# Design review: a nanobody against a HicA family toxin

The target is a HicA family toxin from a type II toxin-antitoxin system: MSYRDVARKLATLGCREVPRKGGGSHRKWLNPASGQSTVVPDWGSKDLKTGTVRGVVKQLGLSQIDFDAA

The starting binder is a nanobody (VHH): EVQLVESGGGLVQPGGSLRLSCAASGFTDDYVLSSWVRQAPGKGLEWIGRILWDGEIYYNPSLKSLVTISRDNSKNTLYLQMNSLRAEDTATYYCATLILRDSGPLEYYWGQGTTVTVSS

Predicted starting complex, target first:
């Protein structure tokens, strides 16, 4: 699952990408419903590790079941 | 330096209304969100609502019908309107702001709070 795939699912679940001023491979995401936030690596088309994706879901206070279904 | 100062607290009768203010200074372009949070005596923190950088507002569902959050960008001030106040709304009310700095960690800044007492 690449960054693009993760970002699409996060947006579907109501999360927001925090605006950036500069470039970089680390995107910051916020779940406004929980107030939680995390950093998601953007490696382009390269898949993120499964553990990284699970950590993102947990850090944003999302259900893993809801994320998988998104 | 980010500074947050709450005001507008005080004694109010049951059924009354009150508007709290949070004057903000030292903001940078790294602003992410602001929140209202309260703590009743001897209780934990209870979030009330959040307003994001683009003005979108998210409320605690259990409080949504009782409160309204607004922001006046010209004064850099956040407001909390509370209506139909009851004794259980007695608490210290805080505003908090989440700042995202370049490569650093996310940083929360808190005001010192303003106290609301609902009593006859």
């Amino acid at each position: 699952m690449s960054y693009r795939d993760v970002a699409r699912k996060l947006a579907t679940l109501g999360c927001r990408e925090v605006p950036r001023k500069g470039g970089g491979s680390h995107r910051k995401w916020l779940n406004p419903a929980s107030g939680q936030s995390t950093v998601v690596p953007d490696w382009g088309s390269k898949d993120l590790k499964t553990g990284t994706v699970r950590g993102v879901v947990k850090q944003l206070g999302l259900s893993q079941i809801d994320f998988d279904a998104a | 330096e980010v500074q947050l100062v709450e005001s507008g607290g005080g004694l109010v009768q049951p059924g009354g209304s009150l508007r709290l203010s949070c004057a903000a200074s030292g903001f940078t372009d790294d602003y992410v969100l602001s929140s209202w949070v309260r703590q009743a005596p001897g209780k934990g923190l209870e979030w009330i609502g959040r307003i994001l950088w683009d003005g979108e507002i998210y409320y605690n569902p259990s409080l949504k019908s009782l409160v309204t959050i607004s922001r006046d960008n010209s004064k850099n001030t956040l407001y909390l309107q509370m209506n139909s106040l009851r004794a259980e709304d007695t608490a210290t009310y805080y505003c908090a702001t989440l700042i995202l700095r370049d490569s650093g960690p996310l940083e929360y800044y808190w005001g010192q709070g303003t106290t609301v007492t609902v009593s006859s």

The target site combines strand residues Lys28, Leu30, Gly35, Ser37 and Val39 with loop residues Arg16 to Pro19, Lys21 and Pro32 to Ser34. Numbering is sequential along each chain, without an antibody scheme. At the start, the binder's CDR1 meets target Val18, Lys21 and Leu30, CDR2 covers Arg16 to Pro19 and the Pro32 loop, and CDR3 reaches Lys28, Gly35 and Ser37.

All structures and effects on binding described here are computed predictions, not laboratory measurements. Each trial makes its swaps in the incumbent, the best design so far, and is compared with it.

## Trial 1: L33I and Y58E

With L33I and Y58E, the binder is predicted to bind far more weakly, so the starting design stays. Beforehand, its Leu33 rests on target Leu30 and its Tyr58 on target Pro32. The variant cannot be placed reliably. Glutamate may be a poor substitute for a ring against proline, but neither swap is isolated.

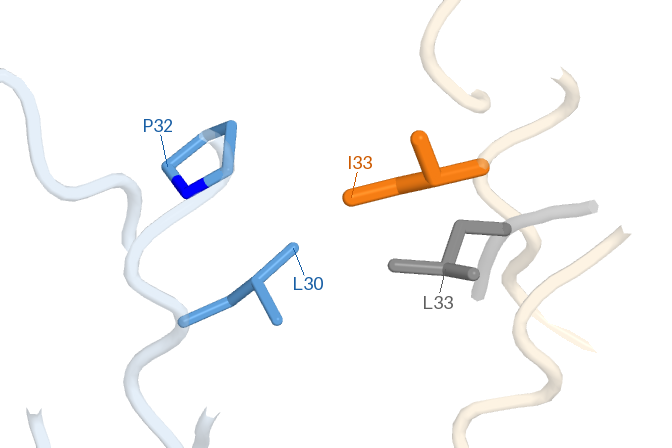
L33I beside target Leu30 and Pro32, with the old side chain gray, the new one orange and target residues blue. Dashes in these pictures mark polar contacts in a single prediction; a bond that most other predictions lack is treated as absent in the text.

## Trial 2: L33S and S103D

L33S and S103D give tighter predicted binding, and both are carried forward. Binder Ser33 only grazes target Leu30, while position 103 stays marginal to target Lys28. Binder Arg50 moves from target Ser34 and Gly35 to Pro32, binder Trp47 gains target Ala33, and binder Leu52 leaves Leu30. The smaller serine may let its neighbours resettle, though the added negative charge could also help.

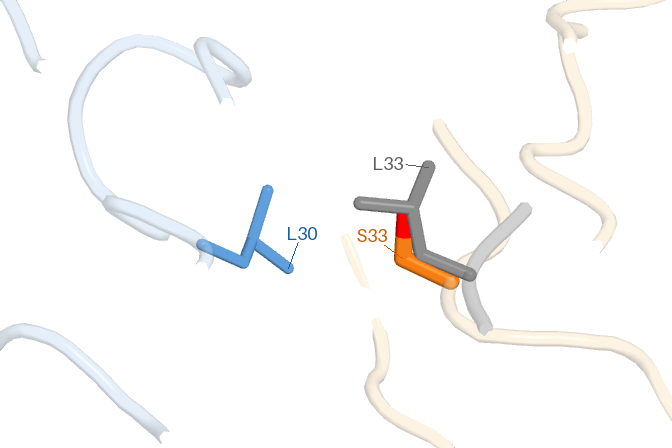
L33S beside target Leu30.

## Trial 3: S33T and Y108K

The S33T and Y108K variant is predicted to bind much more weakly and is dropped. It has no dependable pose. In the incumbent, Ser33 hardly reaches target Leu30, whereas Tyr108 hydrogen-bonds to the backbone of target Gly35, making the tyrosine's loss a plausible cause.

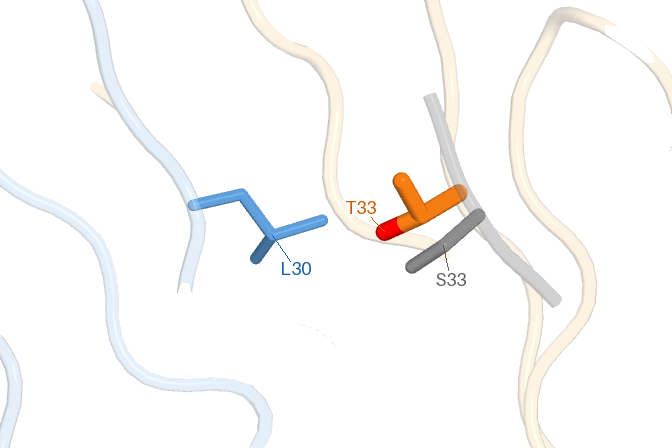
S33T beside target Leu30.

## Trial 4: V32I and L100W

V32I and L100W leave predicted binding about the same, and the incumbent stays. Binder Ile32 keeps valine's contact with target Val18. Binder Trp100 extends from target Lys28 across Ser37, Thr38 and Val39 and adds a backbone hydrogen bond to Lys28. Losses may offset this: binder Gly104 and Leu106 give up contacts with Lys28, and binder Tyr108 loses its bond to target Gly35.

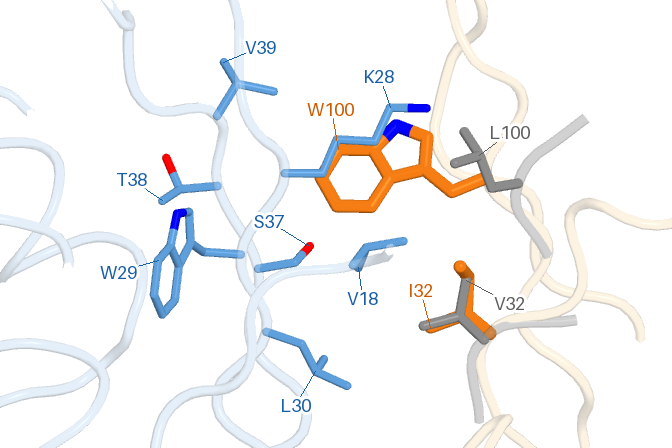
L100W and V32I with target Val18, Lys28 to Leu30 and Ser37 to Val39.

## Trial 5: Y31V, E56S and G104D

Combining Y31V, E56S and G104D yields a new incumbent, predicted to bind more tightly. Binder position 31 has no lasting contact either way, and Ser56 gives up a salt bridge to target Arg16. Binder Asp104 keeps the backbone hydrogen bond to target Lys28, and binder Asp102 gains one. A better-seated CDR3 may outweigh the lost bridge.

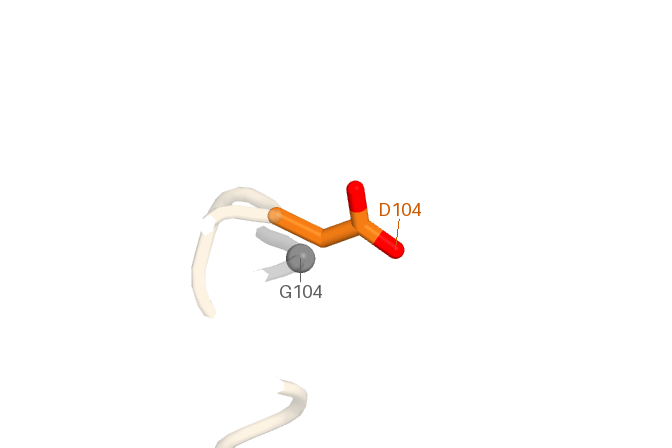
G104D, with no target residue near enough to draw.

## Trial 6: V32L and S56W

After V32L and S56W, predicted binding is far weaker, and neither is kept. Binder Leu32 still meets target Val18, and Trp56, like serine, only skims target Arg16. However, binder Asp102 and Asp104 lose their backbone hydrogen bonds to target Lys28, suggesting that added bulk disturbs CDR3 indirectly.

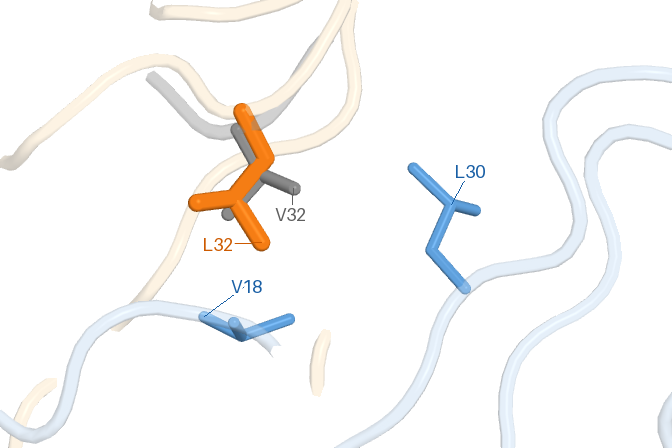
V32L with target Val18 and Leu30.

## Trial 7: L106I and Y108Q

A binder carrying L106I and Y108Q is predicted to bind more weakly, so the incumbent holds. Its Ile106 lies against target Lys28 as leucine does. Its Gln108 loses both the tyrosine's packing and its hydrogen bond at target Gly35, which seems the likelier cost.

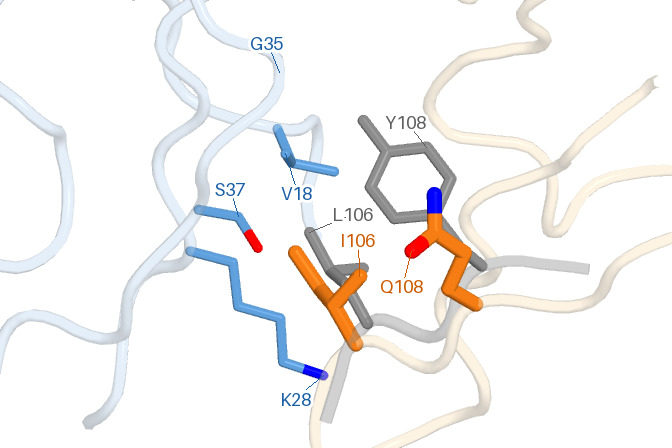
L106I and Y108Q with target Val18, Lys28, Gly35 and Ser37.

## Trial 8: R50M and W53R

R50M with W53R sharply weakens predicted binding and is rejected. No trustworthy pose emerges. The incumbent's Arg50 lies against target Pro32 and bonds to its backbone, while its Trp53 covers target Arg16 to Pro19. Methionine cannot donate that bond, and arginine at 53 trades a broad ring for positive charge near Arg16. Either could be responsible.

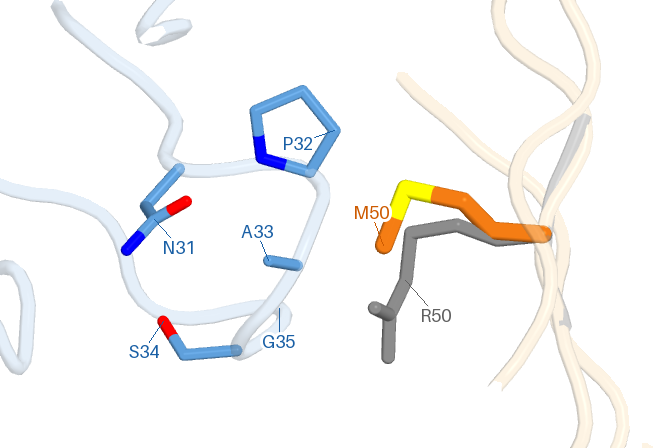
R50M, laid onto the earlier design's pose, with target Asn31 to Gly35.

## Trial 9: Y58W, D103R and Y108F

With Y58W, D103R and Y108F, the design is predicted to bind far more weakly and is set aside. Binder Trp58 keeps target Pro32 but loses tyrosine's hydrogen bond to Arg16, and binder Phe108 lacks the hydroxyl to bond with target Gly35. Binder Arg103 finds no steady partner, and Leu52 comes off Arg16. These losses apparently outweigh a new backbone bond between binder Arg101 and target Lys28.

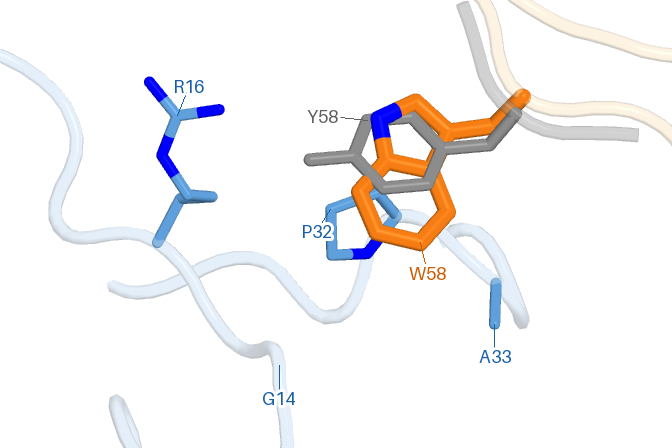
Y58W with target Gly14, Arg16, Pro32 and Ala33.

## Trial 10: D30W and D103G

D30W and D103G make little difference to predicted binding and are not adopted. The incumbent's Asp30 forms a salt bridge with target Lys21, whereas Trp30 lies across Pro19 and Lys21. Binder Gly103 has no stable contact, and Asp102 loses its backbone bond to target Lys28. The extra packing may compensate for the lost polar contacts.

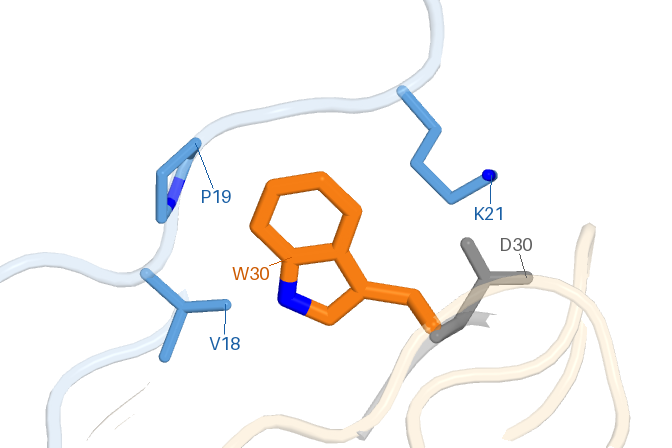
D30W with target Val18, Pro19 and Lys21.

## Trial 11: D54N and R101W

Pairing D54N with R101W makes predicted binding much weaker, and the incumbent remains. The variant's placement is uncertain. Neutral asparagine cannot reproduce the salt bridge from binder Asp54 to target Arg16. Binder Arg101 only brushes target Lys28, so the lost charge is a natural suspect, although tryptophan could also disrupt CDR3.

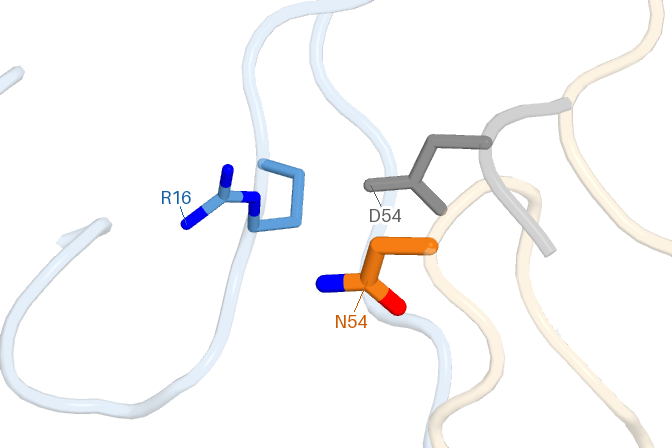
D54N beside target Arg16.

## Trial 12: L100D and D102N

The L100D and D102N variant is predicted to bind more tightly and becomes the incumbent. Binder Leu100 merely rests against target Lys21 and Lys28. Asp100 keeps that contact, forms salt bridges with both lysines and adds a backbone hydrogen bond to Lys21. This charge pairing probably outweighs the backbone bond to Lys28 lost at binder position 102.

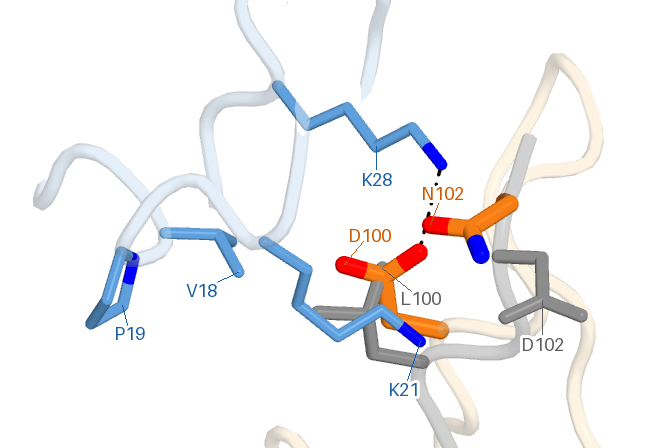
L100D and D102N with target Val18, Pro19, Lys21 and Lys28.

## Trial 13: S33V and D100L

S33V and D100L weaken predicted binding and are discarded. Binder Val33 makes fuller contact with target Leu30, and binder Arg50 gains a bond to the target Ser34 backbone. However, binder Leu100 retains only packing against target Lys28, and binder Leu106 leaves target Ser37. The gains seem too small to replace the salt bridges.

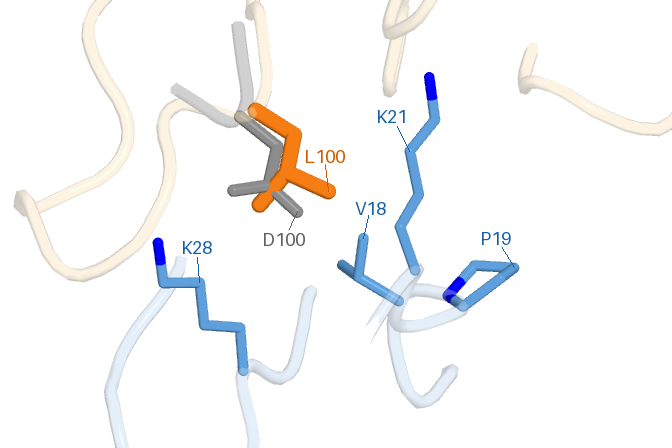
D100L with target Val18, Pro19, Lys21 and Lys28.

## Trial 14: L52I and D100L

With L52I and D100L, the binder is predicted to bind more weakly, leaving the incumbent in place. Its Ile52 keeps target Arg16 but loses Leu30 and Pro32. Both salt bridges at binder position 100 vanish again, as does binder Leu106's contact with target Ser37. The repeated pattern points toward D100L without isolating it.

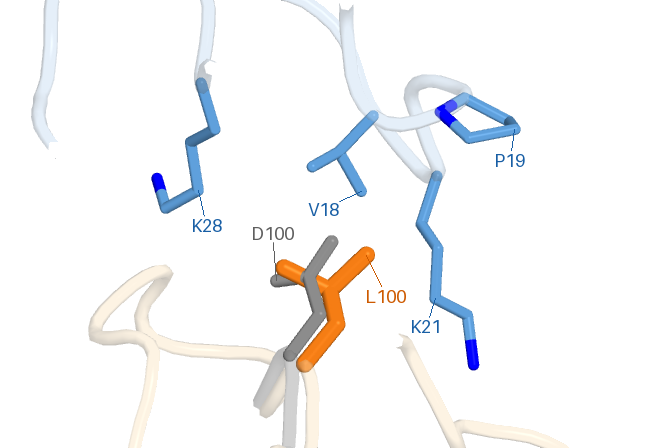
D100L near target Val18, Pro19, Lys21 and Lys28.

## Trial 15: Y58T and D104W

Y58T and D104W bring a large drop in predicted binding, and neither advances. The binder shifts on the target: its Thr58 loses target Pro32, its Trp104 settles on target Val39, and its Leu106 leaves target Ser37. Removing one ring and adding another elsewhere may tip it into a poorer fit.

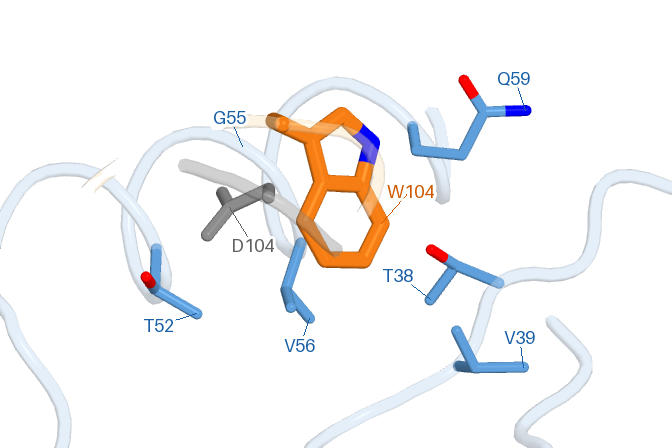
D104W, with the old binder laid onto the new pose, near target Thr38, Val39, Thr52, Gly55, Val56 and Gln59.

## Trial 16: D100E and Y108V

The design with D100E and Y108V is predicted to bind far more weakly and is dropped. Its pose is unresolved. Glutamate keeps the charge but may be too long to pair with target Lys21 and Lys28 as aspartate does. Valine cannot supply tyrosine's hydrogen bond to target Gly35, so both swaps are suspect.

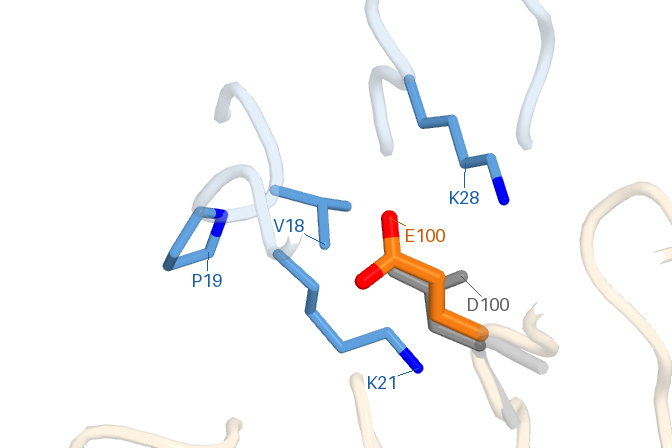
D100E, laid onto the earlier design's pose, with target Val18, Pro19, Lys21 and Lys28.

## Trial 17: D54Q and L98V

Under D54Q and L98V, predicted binding falls steeply, so the incumbent stands. The complex cannot be modelled with confidence. Binder Leu98 has only glancing contact with target Leu30 and Ser37, whereas glutamine at 54 removes the charge facing target Arg16. As in trial 11, that salt bridge is the likelier explanation.

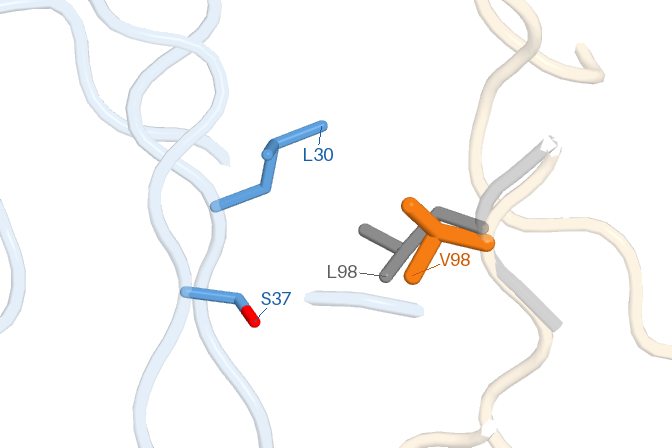
L98V, laid onto the earlier design's pose, with target Leu30 and Ser37.

## Trial 18: D100E and D104Y

D100E together with D104Y gives much weaker predicted binding and is not retained. There is no reliable pose to inspect. Glutamate may again fit the target lysines poorly. Binder Asp104 scarcely meets target Lys28, but a ring at 104 also accompanies the loss in trial 15, so the cause remains open.

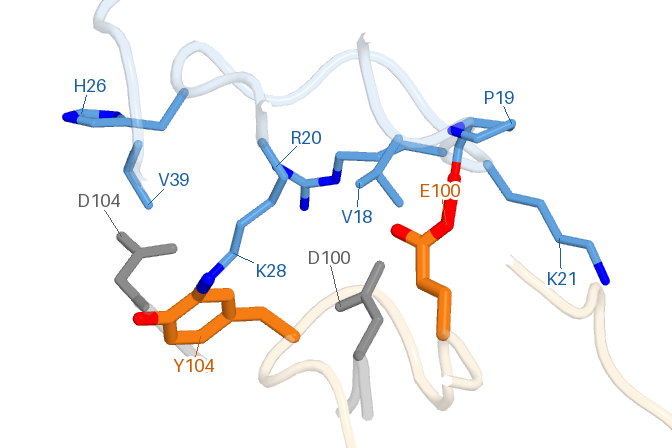
D100E and D104Y with target Val18 to Lys21, His26, Lys28 and Val39.

## Trial 19: L52I, N102D and D104G

With L52I, N102D and D104G, predicted binding is essentially unchanged, and the incumbent stays. Binder Ile52 again loses target Leu30 and Pro32, position 102 remains peripheral, and binder Gly104 regains a backbone bond to target Lys28. L52I is tolerated here, which supports D100L as the main cost in trial 14.

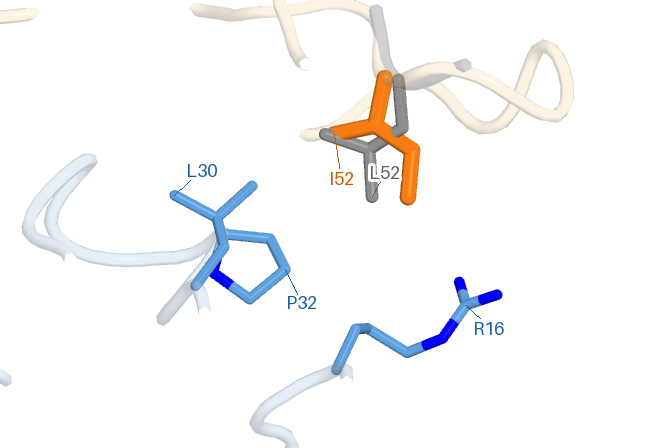
L52I with target Arg16, Leu30 and Pro32.

## The resulting design

The best design overall comes from trial 12: EVQLVESGGGLVQPGGSLRLSCAASGFTDDVVSSSWVRQAPGKGLEWIGRILWDGSIYYNPSLKSLVTISRDNSKNTLYLQMNSLRAEDTATYYCATLIDRNDDPLEYYWGQGTTVTVSS

It carries Y31V, L33S, E56S, L100D, D102N, S103D and G104D. It is predicted to bind far more tightly than the starting design, with moderate confidence in the modelled interface.

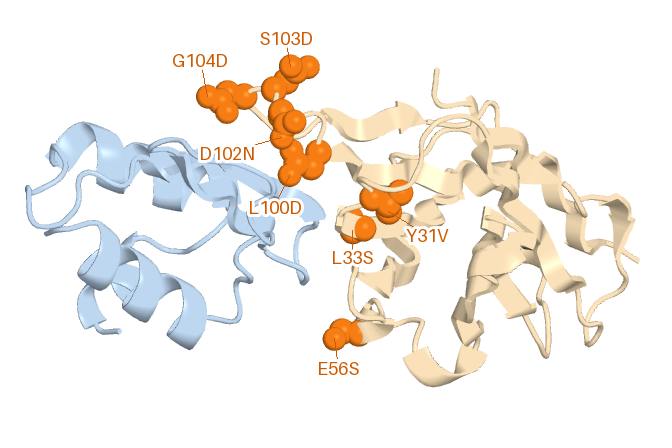
The whole final complex, with the target pale blue, the binder pale orange and side chains that differ from the start as orange spheres.

## What this target wants from a binder

The predictions favor short acidic side chains facing the target's basic residues: binder Asp100 at Lys21 and Lys28, and binder Asp54 at Arg16. Binder Asp30 also pairs with Lys21, although tryptophan appears tolerated there.

They also favor aromatic and aliphatic cover around those charges. Binder Trp53 spans target Arg16 to Pro19, Val32 meets target Val18, and Leu106 lies against target Lys28 and Ser37. Binder Arg50, Leu52 and Tyr58 gather around target Pro32. Hydrogen bonds from Arg50 and binder Tyr108 to the target backbone complete the interface, and every variant replacing Tyr108 is predicted to bind more weakly.

Because swaps always come in combination, each single-position preference is an inference. Within that limit, the predictions favor keeping the binder's Arg50, Trp53, Tyr58 and Tyr108, and avoiding neutral amides at 54, leucine or glutamate at 100, beta-branched side chains at 33 and large rings at 104.